Side-chain swaps in a minibinder for PaREP1

The target is PaREP1, from Pyrobaculum.

Target sequence: MYKNAAGKAFQAVKAYLAAVAAEKREALAQYYPGERTVQKKKVAVIDLLIAYMPTTRMKEVAARLGDRELELVVEKALDLHQFQYNGLDREGVFSRYTTLEIVERDVKDVVEFVKRRIKSGT

Starting binder: DDDDDDELRARLEEKLREIDELQAALRELRDKGEFGDVVDELLDMLDDIKTFIDIMLSVPPSPPSRKALRAFLRFLPAVLAAIRRIIKALSS

The predicted pose of the binder on its target:
């Protein structure tokens, strides 16, 4: 229930970040140059980045886009991703969430951010 | 109004069909036993996009939600273009 909602919020941020990165592909390409060999075929690194949007790169991509608010929301989305897999954790080691109420609030905030950004066209 | 909502829904459904076609093409590559990990990553991103579209469609129609849907329809082609470029490279 809450894990499914957290996962969907994370997926939404990931898809949104990929869309912004794709729109600004030329600006980002300077940071992700060249090609990579994938099973004897060459694929542009920037296209792999956009299409995969690896979890480990999301914060970096948001920062290189120069979008501070998106960068902060990506942090929250990554916390929700941890919660999706690890649940609540009172020690804060495998999840930053100790209560379901804060999870619900953060899911709502992340989804509303994405909707707001789409409405503004940025 | 209801005509605008029908038009936006039709455009989103067309994009969902395009995504389904890309997924079918990717599954064909996987069935040939080629590019497995790459194909799986591309299928995952397409699923993420479909999840995002489902969230957008779950919002009751309103002037703000219609504006958001139109903006999203403007961004989506760029992501699909990146995926198509990868598929083209792998298929050549």
């Amino acid at each position: 229930m809450y894990k499914n909602a957290a996962g969907k919020a994370f997926q939404a941020v990931k898809a949104y970040l990929a869309a912004v990165a794709a729109e600004k592909r030329e600006a980002l390409a300077q940071y992700y140059p060249g090609e990579r060999t994938v099973q004897k075929k060459k694929v542009a690194v920037i296209d792999l980045l956009i299409a995969y949007m690896p979890t480990t790169r999301m914060k970096e991509v948001a920062a290189r886009l120069g979008d501070r608010e998106l960068e902060l929301v990506v942090e929250k989305a990554l916390d929700l991703h941890q919660f999706q897999y690890n649940g609540l954790d009172r020690e804060g080691v495998f999840s930053r969430y100790t209560t379901l109420e804060i999870v619900e609030r953060d899911v709502k905030d992340v989804v509303e951010f994405v909707k707001r950004r789409i409405k503004s066209g940025t | 109004d209801d005509d605008d909502d029908d038009e936006l829904r039709a455009r989103l459904e067309e994009k969902l069909r395009e995504i389904d076609e890309l997924q079918a093409a990717l599954r064909e590559l996987r069935d040939k036993g080629e590019f497995g990990d790459v194909v799986d990553e591309l299928l995952d991103m397409l699923d993420d996009i479909k999840t995002f579209i489902d969230i957008m469609l779950s919002v009751p129609p309103s002037p703000p939600s219609r504006k958001a849907l139109r903006a999203f329809l403007r961004f989506l082609p760029a992501v699909l273009a990146a995926i198509r470029r990868i598929i083209k490279a792998l298929s050549s």

Nothing here was tested in a lab: the structures and all effects on binding are model predictions.

Q: What does V79F/L90F do to the starting binder, our first parent?

A: It is predicted to destabilize the complex. Both residues lie in binder helix 3, V79 against target A19 and A22, and L90 against target K41. The rings may be too bulky, but the variant has no reliable pose, and neither swap can be singled out.

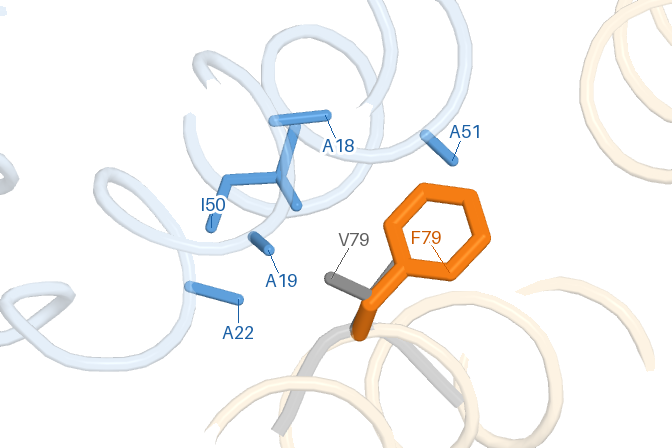
V79F near target A19 and A22, with the old side chain gray, the new one orange and target residues blue. The close-ups each come from a single predicted structure, whose polar contacts are dashed; the discussion ignores those that don't recur across predictions.

Q: What about M45I, in binder helix 2?

A: Predicted affinity is lower. M45 nestles against target K14, A18, A51 and M53, whereas the variant cannot be placed with confidence. Isoleucine branches next to the backbone and may lack methionine's flexible reach.

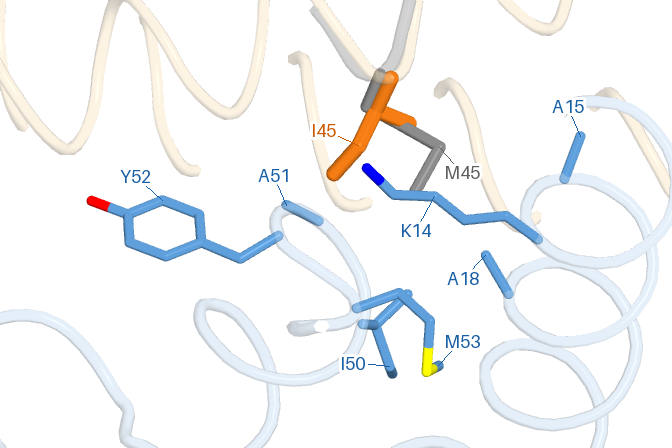
M45I, laid onto the parent's pose, near target K14, A18, A51 and M53.

Q: How does M45F/F52I fare?

A: Predicted affinity is much lower. These swaps alter two hydrophobic patches on helix 2, since F52 rests on target A12, A15, V114 and I118. With no dependable pose, their effects cannot be separated.

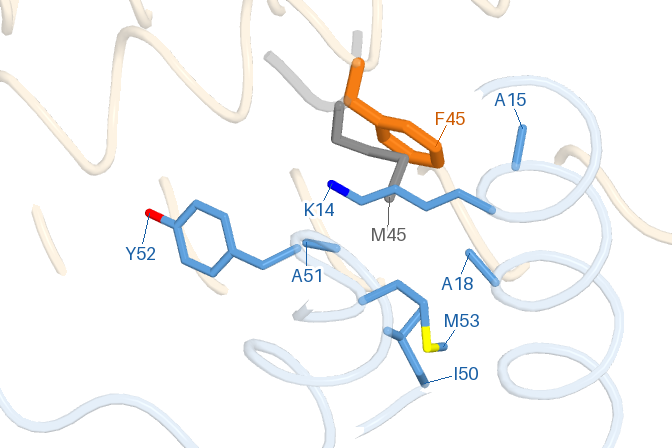
M45F near target K14, A18, A51 and M53.

Q: And F52I/R85H?

A: The pair is predicted to destabilize the complex. Binder I52 keeps target A15 and I118 and adds Y16, but leaves A12 and V114. In helix 3, the shorter, mostly neutral H85 loses arginine's salt bridge to target D47. Either change could matter.

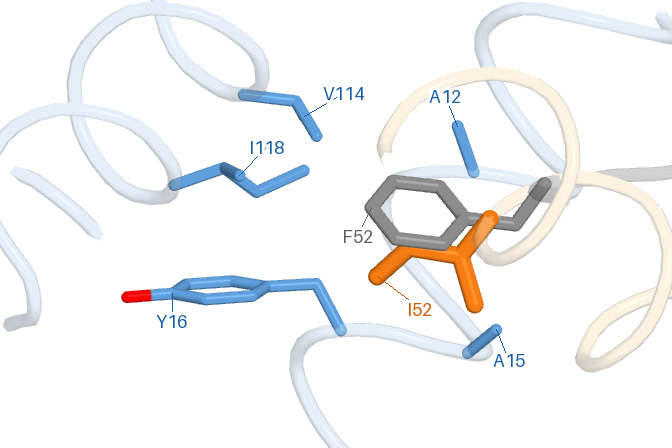
F52I beside target A12, A15, Y16, V114 and I118.

Q: What follows from A71L/I86F, both in helix 3?

A: Predicted affinity falls sharply. Binder A71 has no lasting target contact, while I86 fits against target V43, D47 and L48. A ring might crowd that site, though the variant's placement is too uncertain to tell.

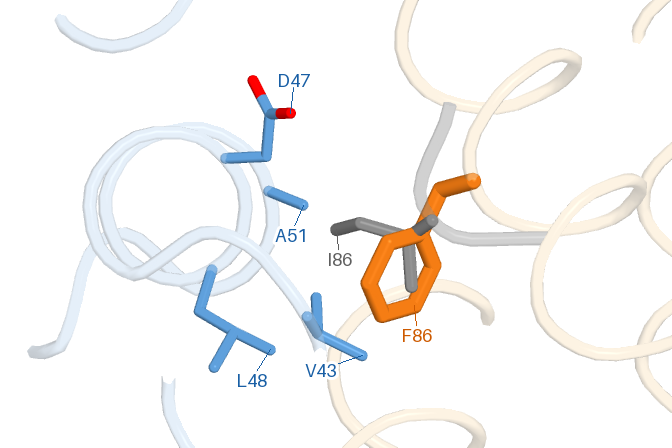
I86F, laid onto the parent's pose, near target V43, D47 and L48.

Q: What does F75M do in helix 3?

A: It is predicted to stabilize the complex greatly. Phenylalanine touches only target E23, while methionine also lies along Y16, A19 and V20. A flexible chain seems to settle into this nonpolar surface better than a rigid ring. Binder M56 also gains target K115, and binder L90 gains target V38. This variant becomes the parent.

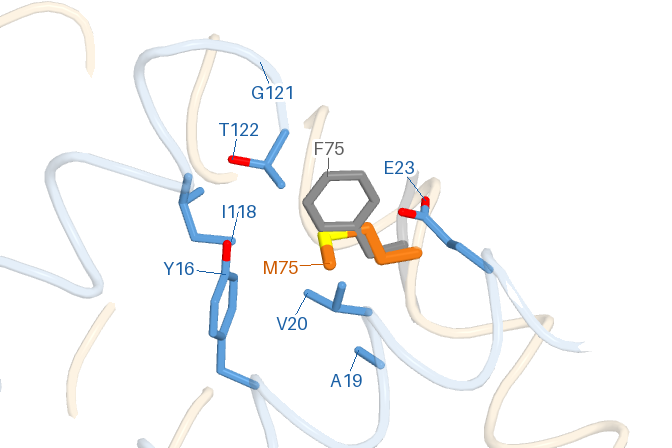
F75M beside target Y16, A19, V20 and E23.

Q: How does M56Q/I86F compare with the new parent?

A: Predicted affinity is far lower, and no credible pose emerges. Glutamine makes binder position 56, in helix 2 against target K115, polar. I86F recurs, which casts suspicion on the ring without isolating it.

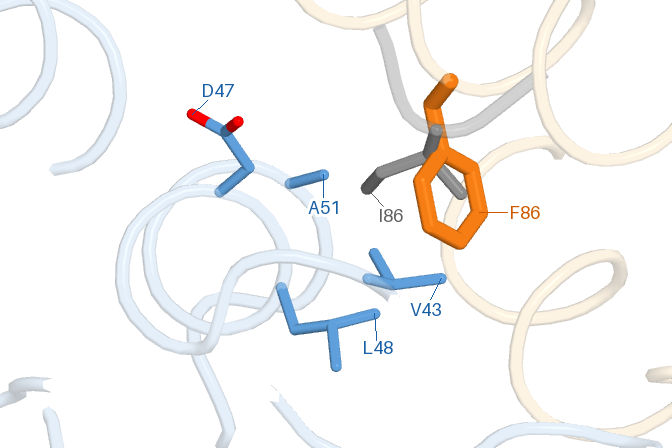
I86F, overlaid on the parent's pose, beside target V43, L48 and A51.

Q: What happens with M45L/F52R?

A: The complex is predicted to be strongly destabilized. Leucine shortens the binder's reach toward target K14, A18 and A51, and arginine puts a charge where F52 meets nonpolar target residues. Both are plausible costs, with no trustworthy pose to distinguish them.

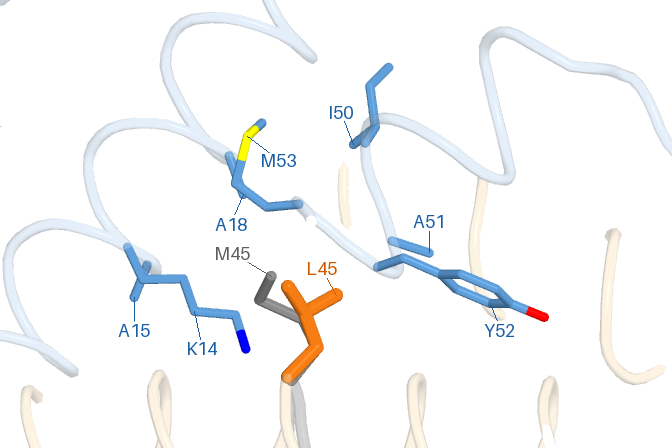
M45L, laid onto the parent's pose, near target K14, A18 and A51.

Q: What about D47E/A78V?

A: Predicted affinity drops steeply. Binder residue 47, in helix 2, only grazes target Q11 before and after. In helix 3, A78 touches target A22, but the larger V78 holds no contact, and several contacts shift along helix 2. Valine may fit poorly, though these changes hardly explain so large a drop.

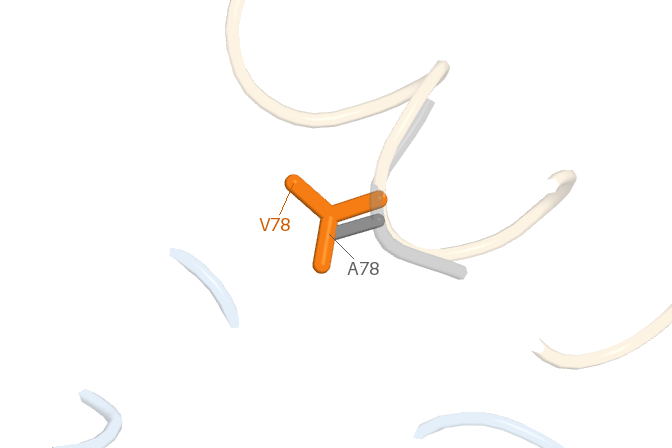
A78V, with the parent laid onto the variant's pose and no target residue close enough to draw.

Q: How does M45F/A68I fare?

A: It is predicted to destabilize the complex severely. In helix 3, I68 adds target K115 and K119 to alanine's contact with I118. But binder F45 keeps only target A51, losing K14 and A18, and binder D48 loses its hydrogen bond to target Q11 and its packing on K14. The losses along helix 2 seem to outweigh the gains.

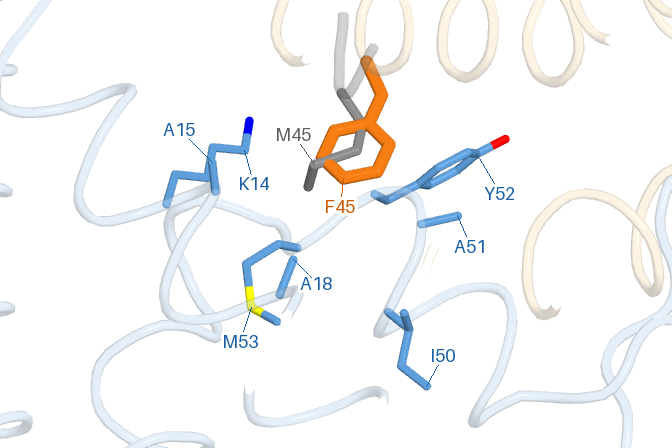
M45F beside target K14, A18 and A51.

Q: What does A82E do in helix 3?

A: Predicted affinity is much lower. Binder A82 sits against target D47 and I50. Glutamate keeps both and forms a salt bridge with target R25, but brings its negative charge close to that of D47. Repulsion and extra bulk probably cost more than the bridge returns.

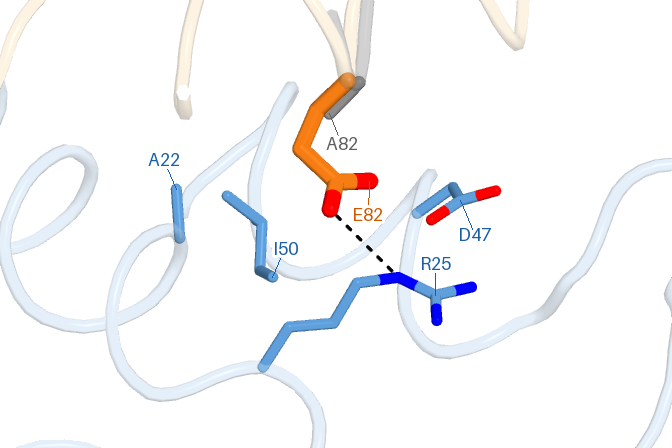
A82E among target R25, D47 and I50.

Q: And M56E/A82H?

A: These swaps are predicted to destabilize the complex greatly. Binder E56 could in principle pair with target K115, but no reliable pose supports that. Histidine may be too large beside target D47 and I50, though its effect is not isolated.

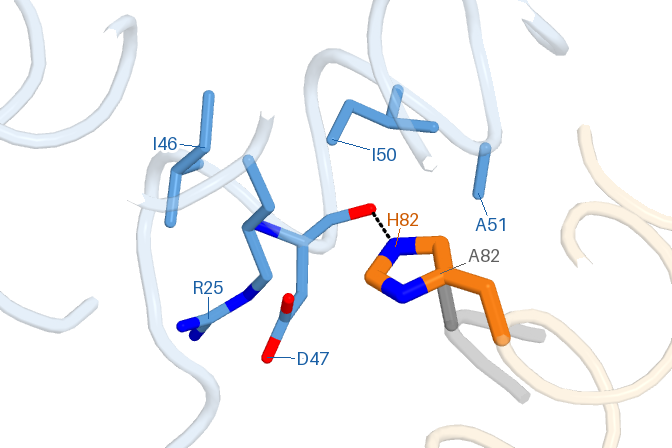
A82H near target R25, D47 and I50.

Q: What comes of F52Y/R85V?

A: Predicted affinity is far lower. The binder's new tyrosine keeps target A12, A15 and V114, trading I118 for Y16. Binder V85 touches target V43 but cannot form the salt bridge to target D47. That bridge was also lost with R85H, suggesting it matters, although position 52 changes in both variants.

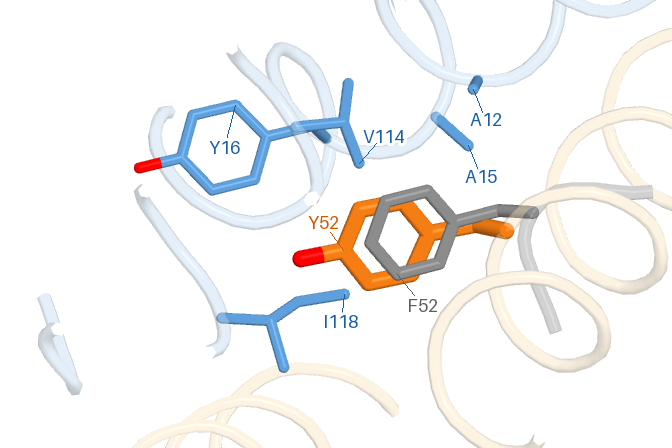
F52Y beside target A12, A15, Y16 and V114.

Q: What does F52A/M56L do?

A: It is predicted to stabilize the complex. Binder A52 retains only target A12, and L56 just brushes target K115 and I118, so the contacts do not explain the gain. Smaller side chains may let helix 2 sit more comfortably. Both swaps carry forward in the new parent.

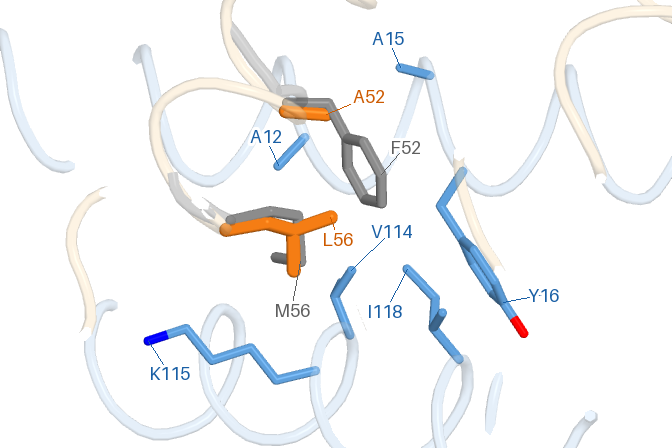
F52A/M56L near target A12, A15, K115 and I118.

Q: What about K88E, in helix 3?

A: Predicted affinity is essentially unchanged. Neither side chain holds a target contact, which probably explains why reversing the charge matters little. Binder V79 picks up target A19, but the parent stays.

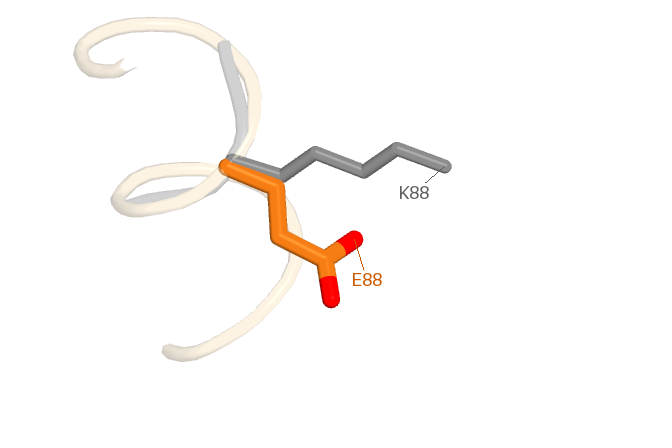
K88E, with no target residue close enough to draw.

Q: How does M45I/A52F fare?

A: The complex is predicted to be much less stable. Binder I45 leaves target K14, A18 and A51 for target Y52, and the restored binder F52 finds no lasting contact. Binder D48 again loses target Q11, suggesting that helix 2 has shifted.

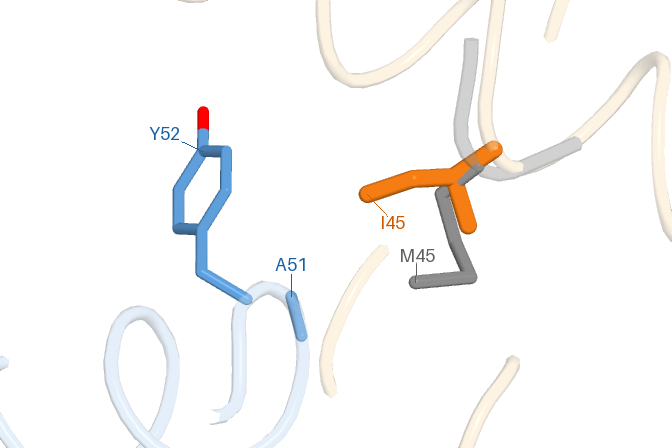
M45I near target A51 and Y52, with the parent laid onto the variant's pose.

Q: And M45Y/L56K?

A: Predicted affinity falls a long way. Tyrosine brings a rigid ring into methionine's site, and binder K56 could repel target K115. Both explanations are guesses, because the pose is uncertain.

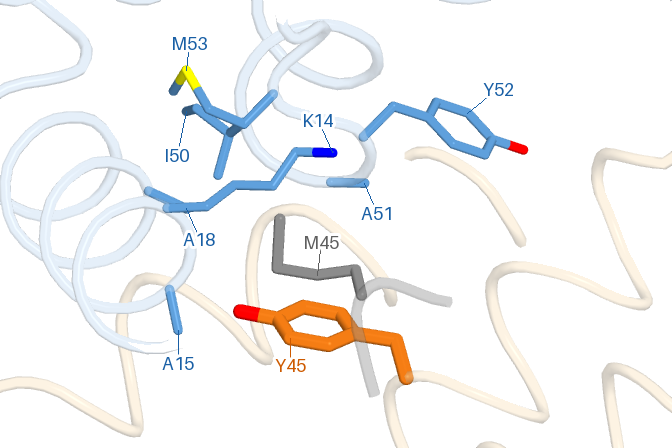
M45Y near target K14, A18, A51 and M53.

Q: What does M45I alone do to this parent?

A: It is predicted to destabilize the complex strongly. Binder I45 touches target A51 and Y52 but loses K14 and A18. Binder D48 loses its hydrogen bond to target Q11, and binder V38 loses target Y52. One swap is enough to disturb contacts along helix 2, which suggests that methionine helps seat it.

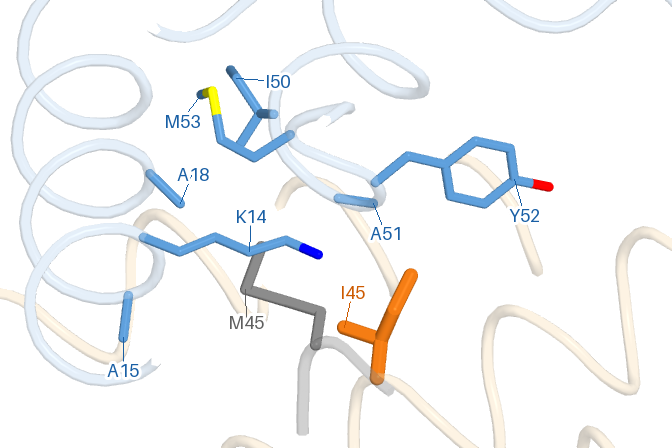
M45I among target K14, A18, A51 and Y52.

The best design overall carries F52A/M56L/F75M. Its interface is modelled with confidence, and its predicted affinity is far higher than the starting binder's.

Final binder: DDDDDDELRARLEEKLREIDELQAALRELRDKGEFGDVVDELLDMLDDIKTAIDILLSVPPSPPSRKALRAFLRMLPAVLAAIRRIIKALSS

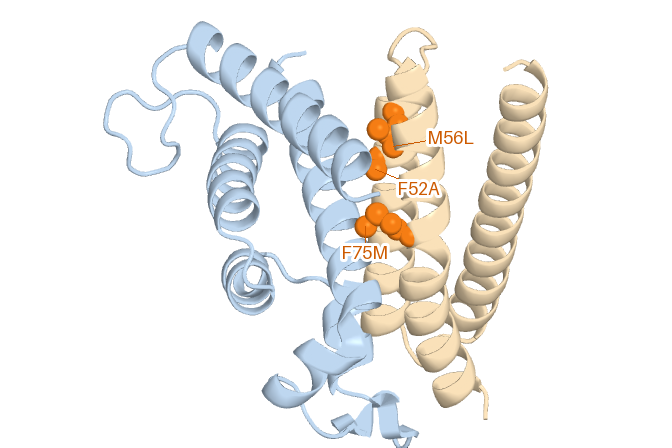
The final complex, with the target pale blue, the binder pale orange and side chains that differ from the start as orange spheres.

The predictions favor flexible, unbranched hydrophobic side chains at two binder positions: M45 against target K14, A18 and A51, and M75 along target Y16, A19, V20 and E23. They also favor a small A82 beside target D47 and I50, and A52 together with L56.

With less direct evidence, they support keeping binder D48 for target Q11 and K14, binder R85 for target D47, and the aliphatic I86 for target V43 and L48. They argue against branched or aromatic residues at binder position 45, phenylalanine at 75 and an acid at 82, and more tentatively against a ring at 86 or a polar residue at 56. On this target, fit appears to count for more than added bulk.